A tyrosine sits on a helix of the target, a winged helix-turn-helix transcriptional regulator from Nocardia yamanashiensis, in a site that combines nonpolar side chains with arginines, lysines and a threonine-bearing loop. A 63-residue minibinder was varied against this site. All structures and binding effects described here were inferred by computation, not observed.

Target sequence: MPRRTYDHYCAVSRALDVIGDRWSLLVVRELSSGPRRYSDLFADLPGISTDMLATRLKELERDGILTRRKAGPRATTAVYELTDTGADLRPVLDTLSAWGTPLLGERRSTDAVRAHWFALPLGRALAAAHGPGIITVQIGDTALHYEITDAGITHHDGPAPTPDHELHLTLTEAIEIATGTGELADIAEPA

Starting binder sequence: SEEEEEEFDEEFEFLKRAYRRAARGGDTDAMAGARYFLANLRDDLAEDNPERAREVEEFLRRI

Backbone model:
């Protein structure tokens, strides 16, 4: 059956026809640093049902936001990955994250947390502190790397092979930097 | 390779657990979701790993 639409001649309304359902942008969030298997997506979208995740993935794929492919020629499982059109939502997520930061409040004991959920605000802080370059950030057992250019910031799974900087953060430190309650200058930089 | 076999085992076991959990709860929508992903796993393996695809198919036929 076709999805419900607003039928408004308005770019915001058209965008919401694609990404406005519950979970849709959070699926895009989980694909922002690289491709994911179904099980990875499910684990990092706590509270989603298998039916809801299946529905959102089908809809986003039909709308050209993501695709499903084999991870490589010999891979036994498929991964989901943003298309170029879907990747254009990364700046939208970044702006939404910035707008939503004052809404975080104190972390509740019932809140789920994942280190990579702070990738966008960490990227902004790193760009301000270091300028252009490649930075690996280790947050507990999670590694990310950033590519910072005059054109913007991208972030990717895993350490960079030859970073300009390497930071090691606890989850608490990453949260404090992301929310502006901690400073990069207060964290030892190993190299 | 051993890494490829671990990836399959992890994903297949995860999906089987998802189905079984949904079934224990009587959640027919979540059961259908798990079946959808299991069918995708089977279909993705069919050309390059037909033995693994048959394992997934056998599970699908039992549920």
């Amino acid at each position: 059956m076709p999805r419900r639409t607003y039928d408004h001649y308005c770019a915001v309304s058209r965008a919401l026809d694609v990404i406005g359902d519950r979970w849709s942008l959070l699926v895009v969030r989980e694909l922002s640093s690289g491709p994911r298997r179904y099980s990875d997506l499910f684990a990092d979208l706590p509270g989603i049902s298998t039916d809801m995740l299946a529905t959102r993935l089908k809809e986003l794929e039909r709308d050209g936001i993501l695709t499903r492919r084999k991870a490589g020629p010999r891979a036994t499982t498929a991964v989901y990955e943003l298309t170029d059109t879907g990747a254009d939502l990364r700046p939208v997520l970044d702006t939404l994250s910035a707008w939503g930061t004052p809404l975080l409040g104190e972390r509740r004991s019932t809140d789920a947390v994942r280190a990579h959920w702070f990738a966008l605000p960490l990227g902004r802080a790193l760009a301000a502190a270091h300028g252009p370059g490649i930075i690996t950030v280790q947050i507990g057992d999670t590694a990310l790397h950033y590519e910072i250019t005059d054109a913007g910031i991208t972030h990717h799974d895993g350490p960079a092979p030859t970073p300009d900087h390497e930071l090691h953060l606890t989850l608490t430190e990453a949260i404090e930097i992301a929310t502006g309650t901690g400073e990069l200058a207060d964290i030892a930089e190993p190299a | 390779s051993e890494e490829e076999e671990e990836e399959f085992d992890e994903e297949f076991e995860f999906l089987k657990r998802a189905y079984r959990r949904a079934a224990r709860g009587g959640d027919t929508d979540a059961m259908a979701g798990a079946r959808y992903f299991l069918a995708n796993l089977r279909d993705d393996l069919a050309e390059d790993n037909p033995e693994r695809a048959r394992e997934v198919e056998e599970f699908l036929r039992r549920i």

On the binder's first helix, F14 and L15 lay against target Y38, E10 and E11 paired with target R37, and E4 and F8 met target T76. On its second helix, F37 also touched target Y38, while D44 and D48 paired with target R68 and K70. Each candidate was made from the working design, the best one up to that point.

Against the starting design, E4D/F14M/A30Q/F37E likely lost on predicted binding. Binder F14 had rested on target Y38, S39 and F42, and binder F37 on target Y38, L53, A54 and L57. Binder E4 and A30 had made backbone hydrogen bonds to target T76 and T50. The candidate could not be placed reliably. A charge among nonpolar residues was a plausible cause, but no substitution was isolated.

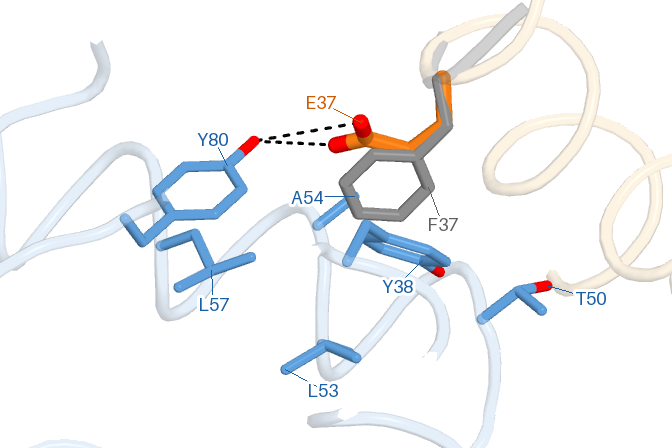
F37E beside target Y38, L53, A54 and L57, with the old side chain gray, the new one orange and target residues blue. Throughout, dashed lines are the polar contacts of just the one model drawn; only those that persist from model to model count as bonds in the text.

According to the structural model, E10D left binding about the same. The shorter aspartate lost the salt bridge to target R37 and only grazed it, suggesting that this pairing contributed little. The substitution was not kept.

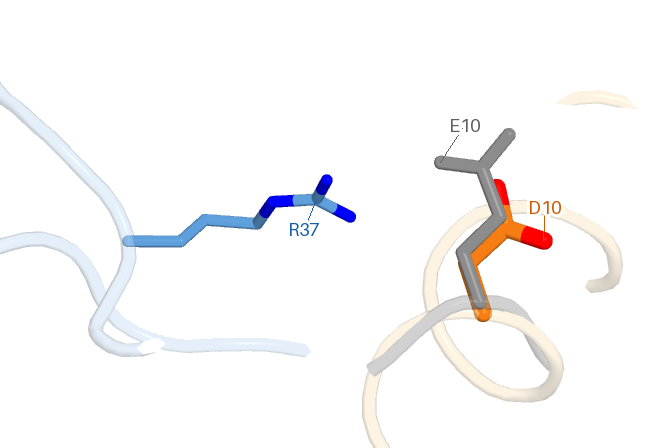
E10D beside target R37.

With E10Q, predicted binding appeared essentially unaffected. Glutamine kept the length of glutamate without its charge, and it too made only marginal contact with target R37. The binder retained E10.

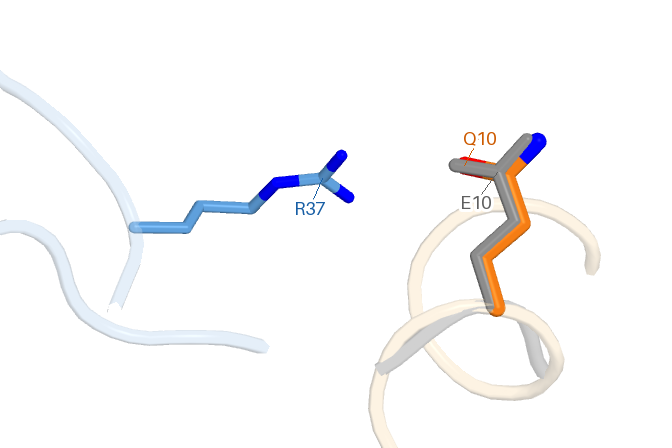
E10Q beside target R37.

The F37Y variant was predicted to engage the target less strongly than the working design did. Its position on the target was uncertain, but the added hydroxyl may have been poorly accommodated where phenylalanine had met target L53, A54 and L57. It was dropped.

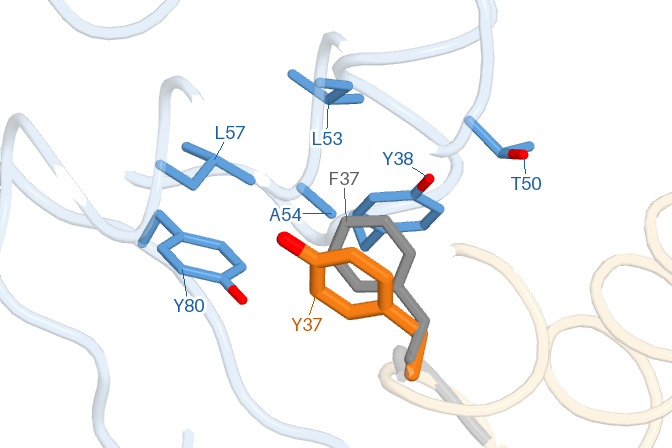
F37Y among target Y38, L53, A54 and L57.

Compared with the working design, E10R/E11D/A18N/F37Y likely lost on computed binding and was set aside. Both binder glutamates had formed salt bridges with target R37, which an arginine could repel, while binder A18 had only brushed target T50. No dependable complex emerged. Since F37Y had already lost alone, the other substitutions could not be judged.

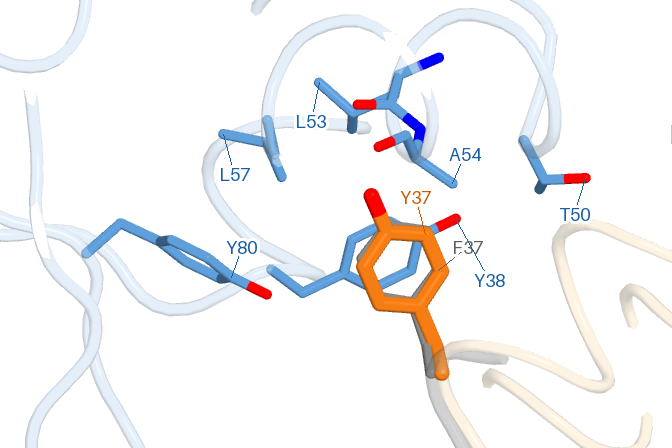
The F37Y substitution of this candidate, with target Y38, L53, A54 and L57.

In the model, A18Q greatly increased binding. Where alanine had scarcely reached target T50, glutamine hydrogen-bonded to target Y38 and T50 and lay against Y38 and F42. Binder F37 also gained contact with target T50, although binder A30 lost its backbone bond to that residue. The longer side chain probably filled a gap and brought its amide to polar partners. A18Q entered the working design.

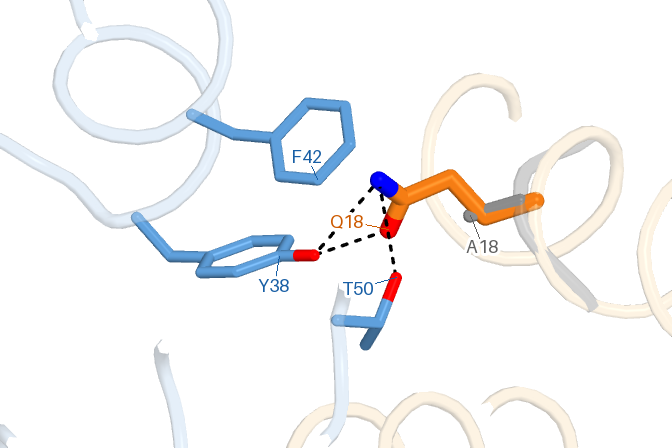
A18Q with target Y38, F42 and T50.

In the presence of L45M, modelled binding appeared little changed. Methionine rested on target T76 as leucine had, so one flexible nonpolar side chain seemed to stand in for another. Binder L45 stayed.

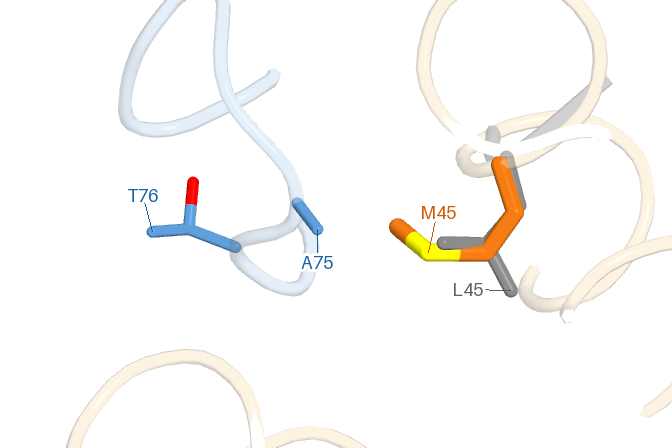
L45M near target A75 and T76.

The E10Q variant, now carrying Q18, was expected to engage the target about as strongly as the working design did. A hydrogen bond replaced the salt bridge to target R37, and binder E11 gained a bond to the backbone of target Y38. The charge again seemed dispensable, but the substitution was not adopted.

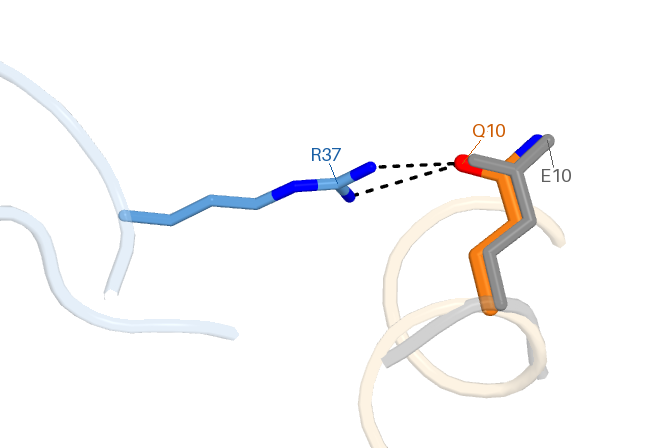
E10Q and target R37.

Against the working design, E4T/A30Y/L45H/D48E likely lost heavily on predicted binding. Binder T4 kept a backbone bond to target T76, H45 added a bond to that residue's backbone, and E48 still paired with target K70. Binder Y30 reached target F42, I48 and S49. However, binder F8 lost its hold on target T76, and Q18 its bond to target T50. Those losses may have outweighed the new contacts, though no single substitution could be blamed. The set was discarded.

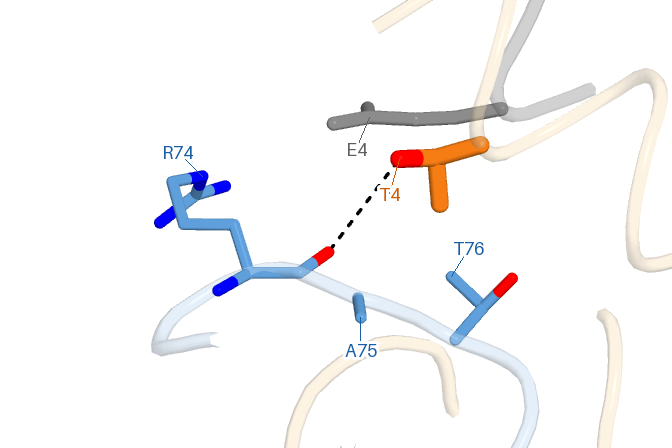
E4T beside target R74, A75 and T76.

According to the model, E10P sharply decreased binding and was rejected. Proline made no stable target contact, and the salt bridges to target R37 vanished from both binder positions 10 and 11. Because aspartate and glutamine had been tolerated, the likelier cause was distortion of the first helix by proline, which cannot donate a backbone hydrogen bond.

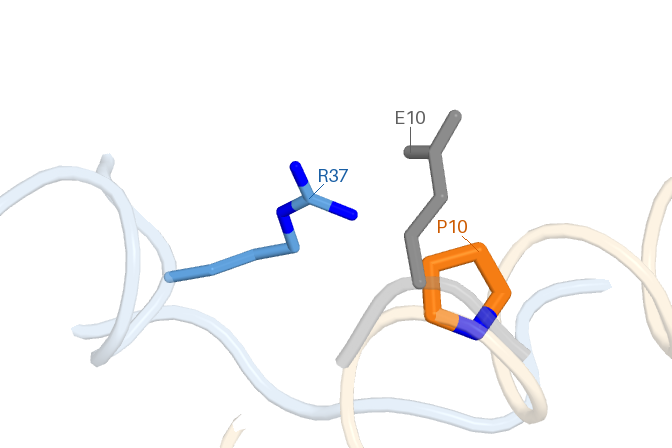
E10P near target R37.

With F37M, computed binding appeared much diminished. Methionine touched target Y38, A54 and Y80, but no longer T50, L53 or L57. Binder Q18 also lost target Y38, and binder Y36 lost target A54. The phenyl ring, which was retained, thus seemed both to fill this surface and to support nearby contacts.

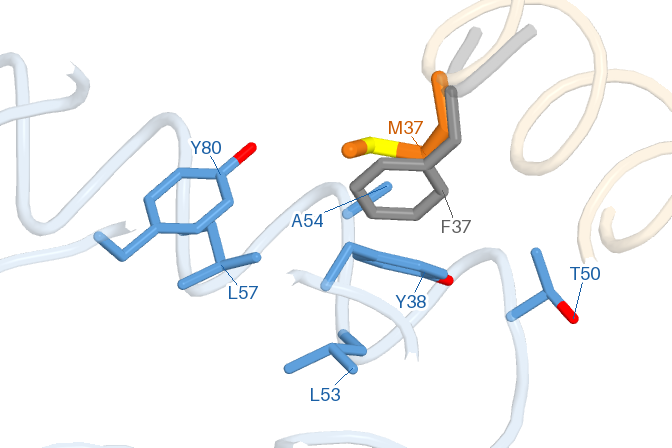
F37M among target Y38, T50, L53, A54, L57 and Y80.

The D44W variant was predicted to engage the target far less strongly than the working design did. It removed the acid that paired with target R68, and no reliable placement was found. The lost charge, the bulky indole or both could have been responsible. Binder D44 stayed.

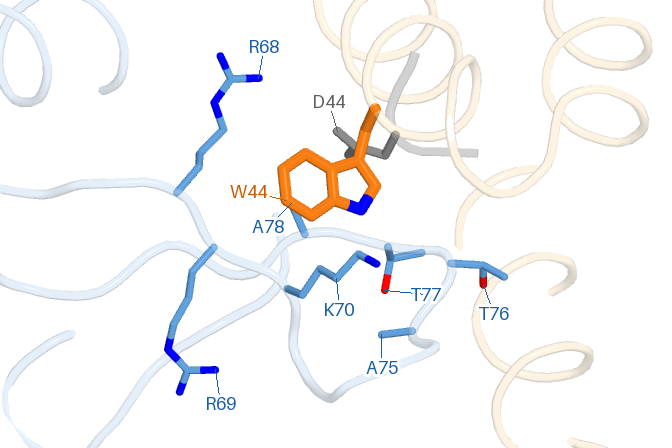
D44W with target R68, K70 and the stretch from A75 to A78.

Set against the working design, L45Y likely won on predicted binding and was carried forward. Tyrosine lay on target T76 as leucine had, while binder E4 lost contact with target R74, and both E4 and F8 lost backbone bonds to target T76. These contacts did not explain the gain.

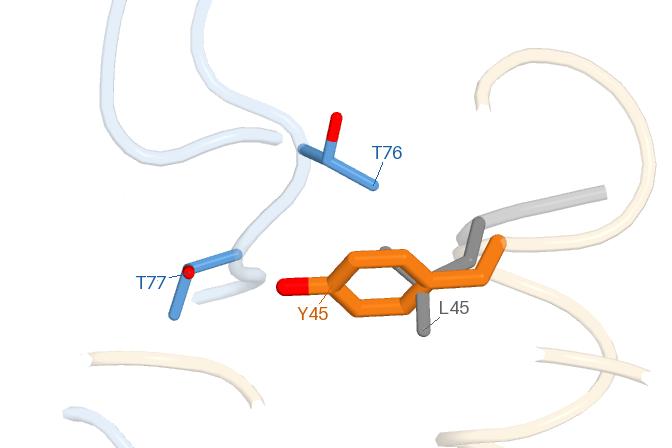
L45Y beside target T76 and T77.

In the structural model, E7D/E11M/N40Y/D44F greatly decreased binding and left the binder's position unresolved. Binder E7 had bonded to target T77, E11 to target R37 and S39, and both N40 and D44 had met target R68. Replacing salt-bridging acids with nonpolar residues probably suited this basic surface poorly, although the effects could not be separated. None was kept.

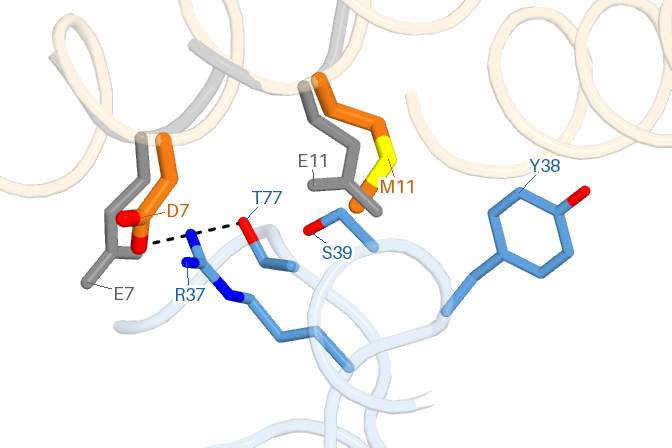
E11M and E7D with target R37, Y38, S39 and T77.

In the presence of E4P/E11L/F14M/L15K, predicted binding appeared severely diminished, with no trustworthy arrangement of the complex. Binder E4 had been only lightly engaged. Leucine could not reproduce the polar bonds of binder E11, methionine removed the ring lying on target Y38 and F42, and lysine put a charge where binder L15 had touched target Y38. Any of these might have contributed, and the working design stood.

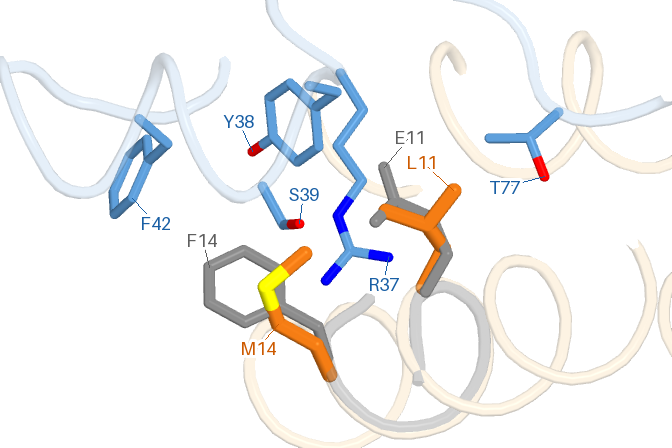
E11L and F14M, with the variant laid onto the earlier design's pose, near target R37, Y38, S39 and F42.

Against the working design, E7D/N40L/Y45L/N49Y likely won on computed binding. Binder D7 exchanged a hydrogen bond to target T77 for a salt bridge with target R37. Binder L40 kept the contact with target R68, and the restored L45 that with target T76. In a binder loop, where N49 had lacked a steady partner, Y49 lay against target R74 and T76 and bonded to the R74 backbone. Binder E4 and F8 regained their backbone bonds to target T76, while F37 lost target L53. A broader grip on the target's loop may have helped, but the gain belonged to the whole set, which became the working design.

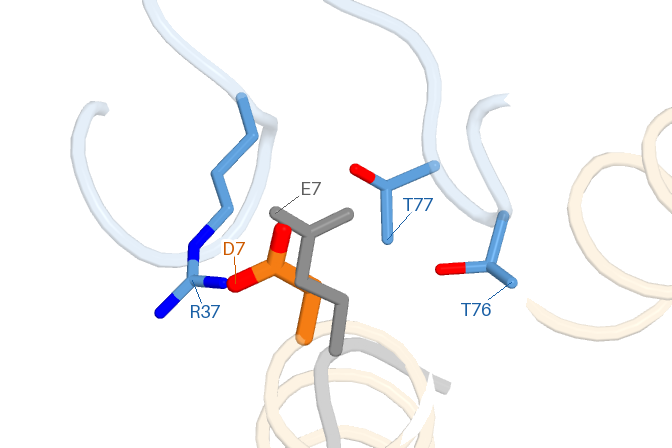
E7D with target R37, T76 and T77.

According to the model, D7E/G33A/F37A/L45V decreased binding by a wide margin. Binder A33 gained packing against target T50 and D51, and V45 still met target T76. However, binder E7 lost the salt bridge to target R37, and A37 kept none of the ring's contacts. Vacating that nonpolar surface was a plausible cause, though not an isolated one. The candidate was dropped.

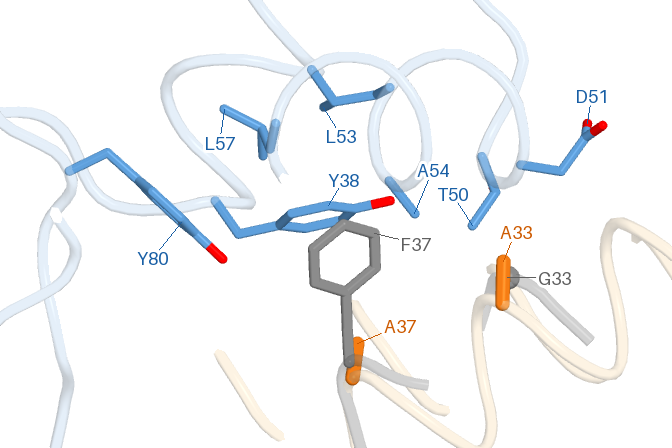
F37A and G33A with target Y38, T50, D51, A54 and L57.

The F37Y variant of the updated working design was predicted to engage the target far less strongly than its parent. Tyrosine held target Y38 and A54 but lost T50 and L57. Binder Q18 also parted from target Y38, and binder D7 lost its salt bridge to target R37. The hydroxyl may have displaced the ring and unsettled the surrounding interface, so phenylalanine stayed.

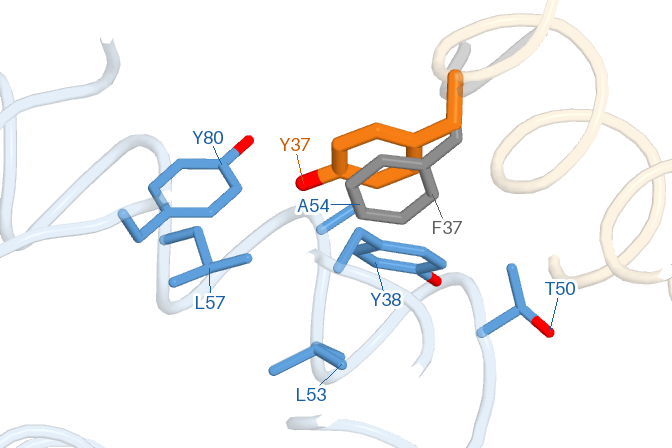
F37Y among target Y38, T50, A54 and L57.

The best design overall was E7D/A18Q/N40L/N49Y relative to the start. Its predicted binding was far better than the starting binder's, and its interface was modelled with confidence.

Final binder sequence: SEEEEEDFDEEFEFLKRQYRRAARGGDTDAMAGARYFLALLRDDLAEDYPERAREVEEFLRRI

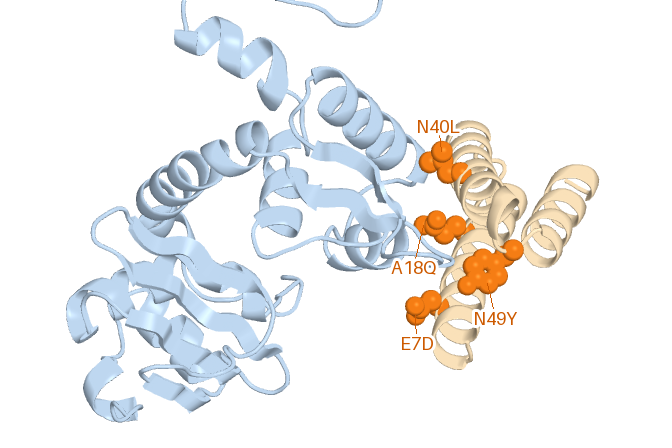
The whole final complex, with the target pale blue, the binder pale orange and the side chains that differ from the start as orange spheres.

The predictions favored a binder that surrounded target Y38, with phenylalanine at binder position 37 covering the adjacent nonpolar surface and glutamine at 18 bonding to target Y38 and T50. Single substitutions supported both choices. Binder F14 and L15 completed this patch, but were changed only in combinations.

Around it, the predictions favored acids facing the target's basic residues: binder D7 and E11 toward target R37, D44 toward target R68, and D48 toward target K70 and R74. Of these, only D44 was tested alone. Against target T76, binder position 45 accepted leucine or methionine, and tyrosine did better as a single substitution, although the best design combined L45 with Y49. Binder position 10 tolerated aspartate or glutamine. The predictions disfavored proline there, tryptophan at 44, and tyrosine or methionine at 37, and every combination that replaced binder E11, F14 or F37 also fared worse.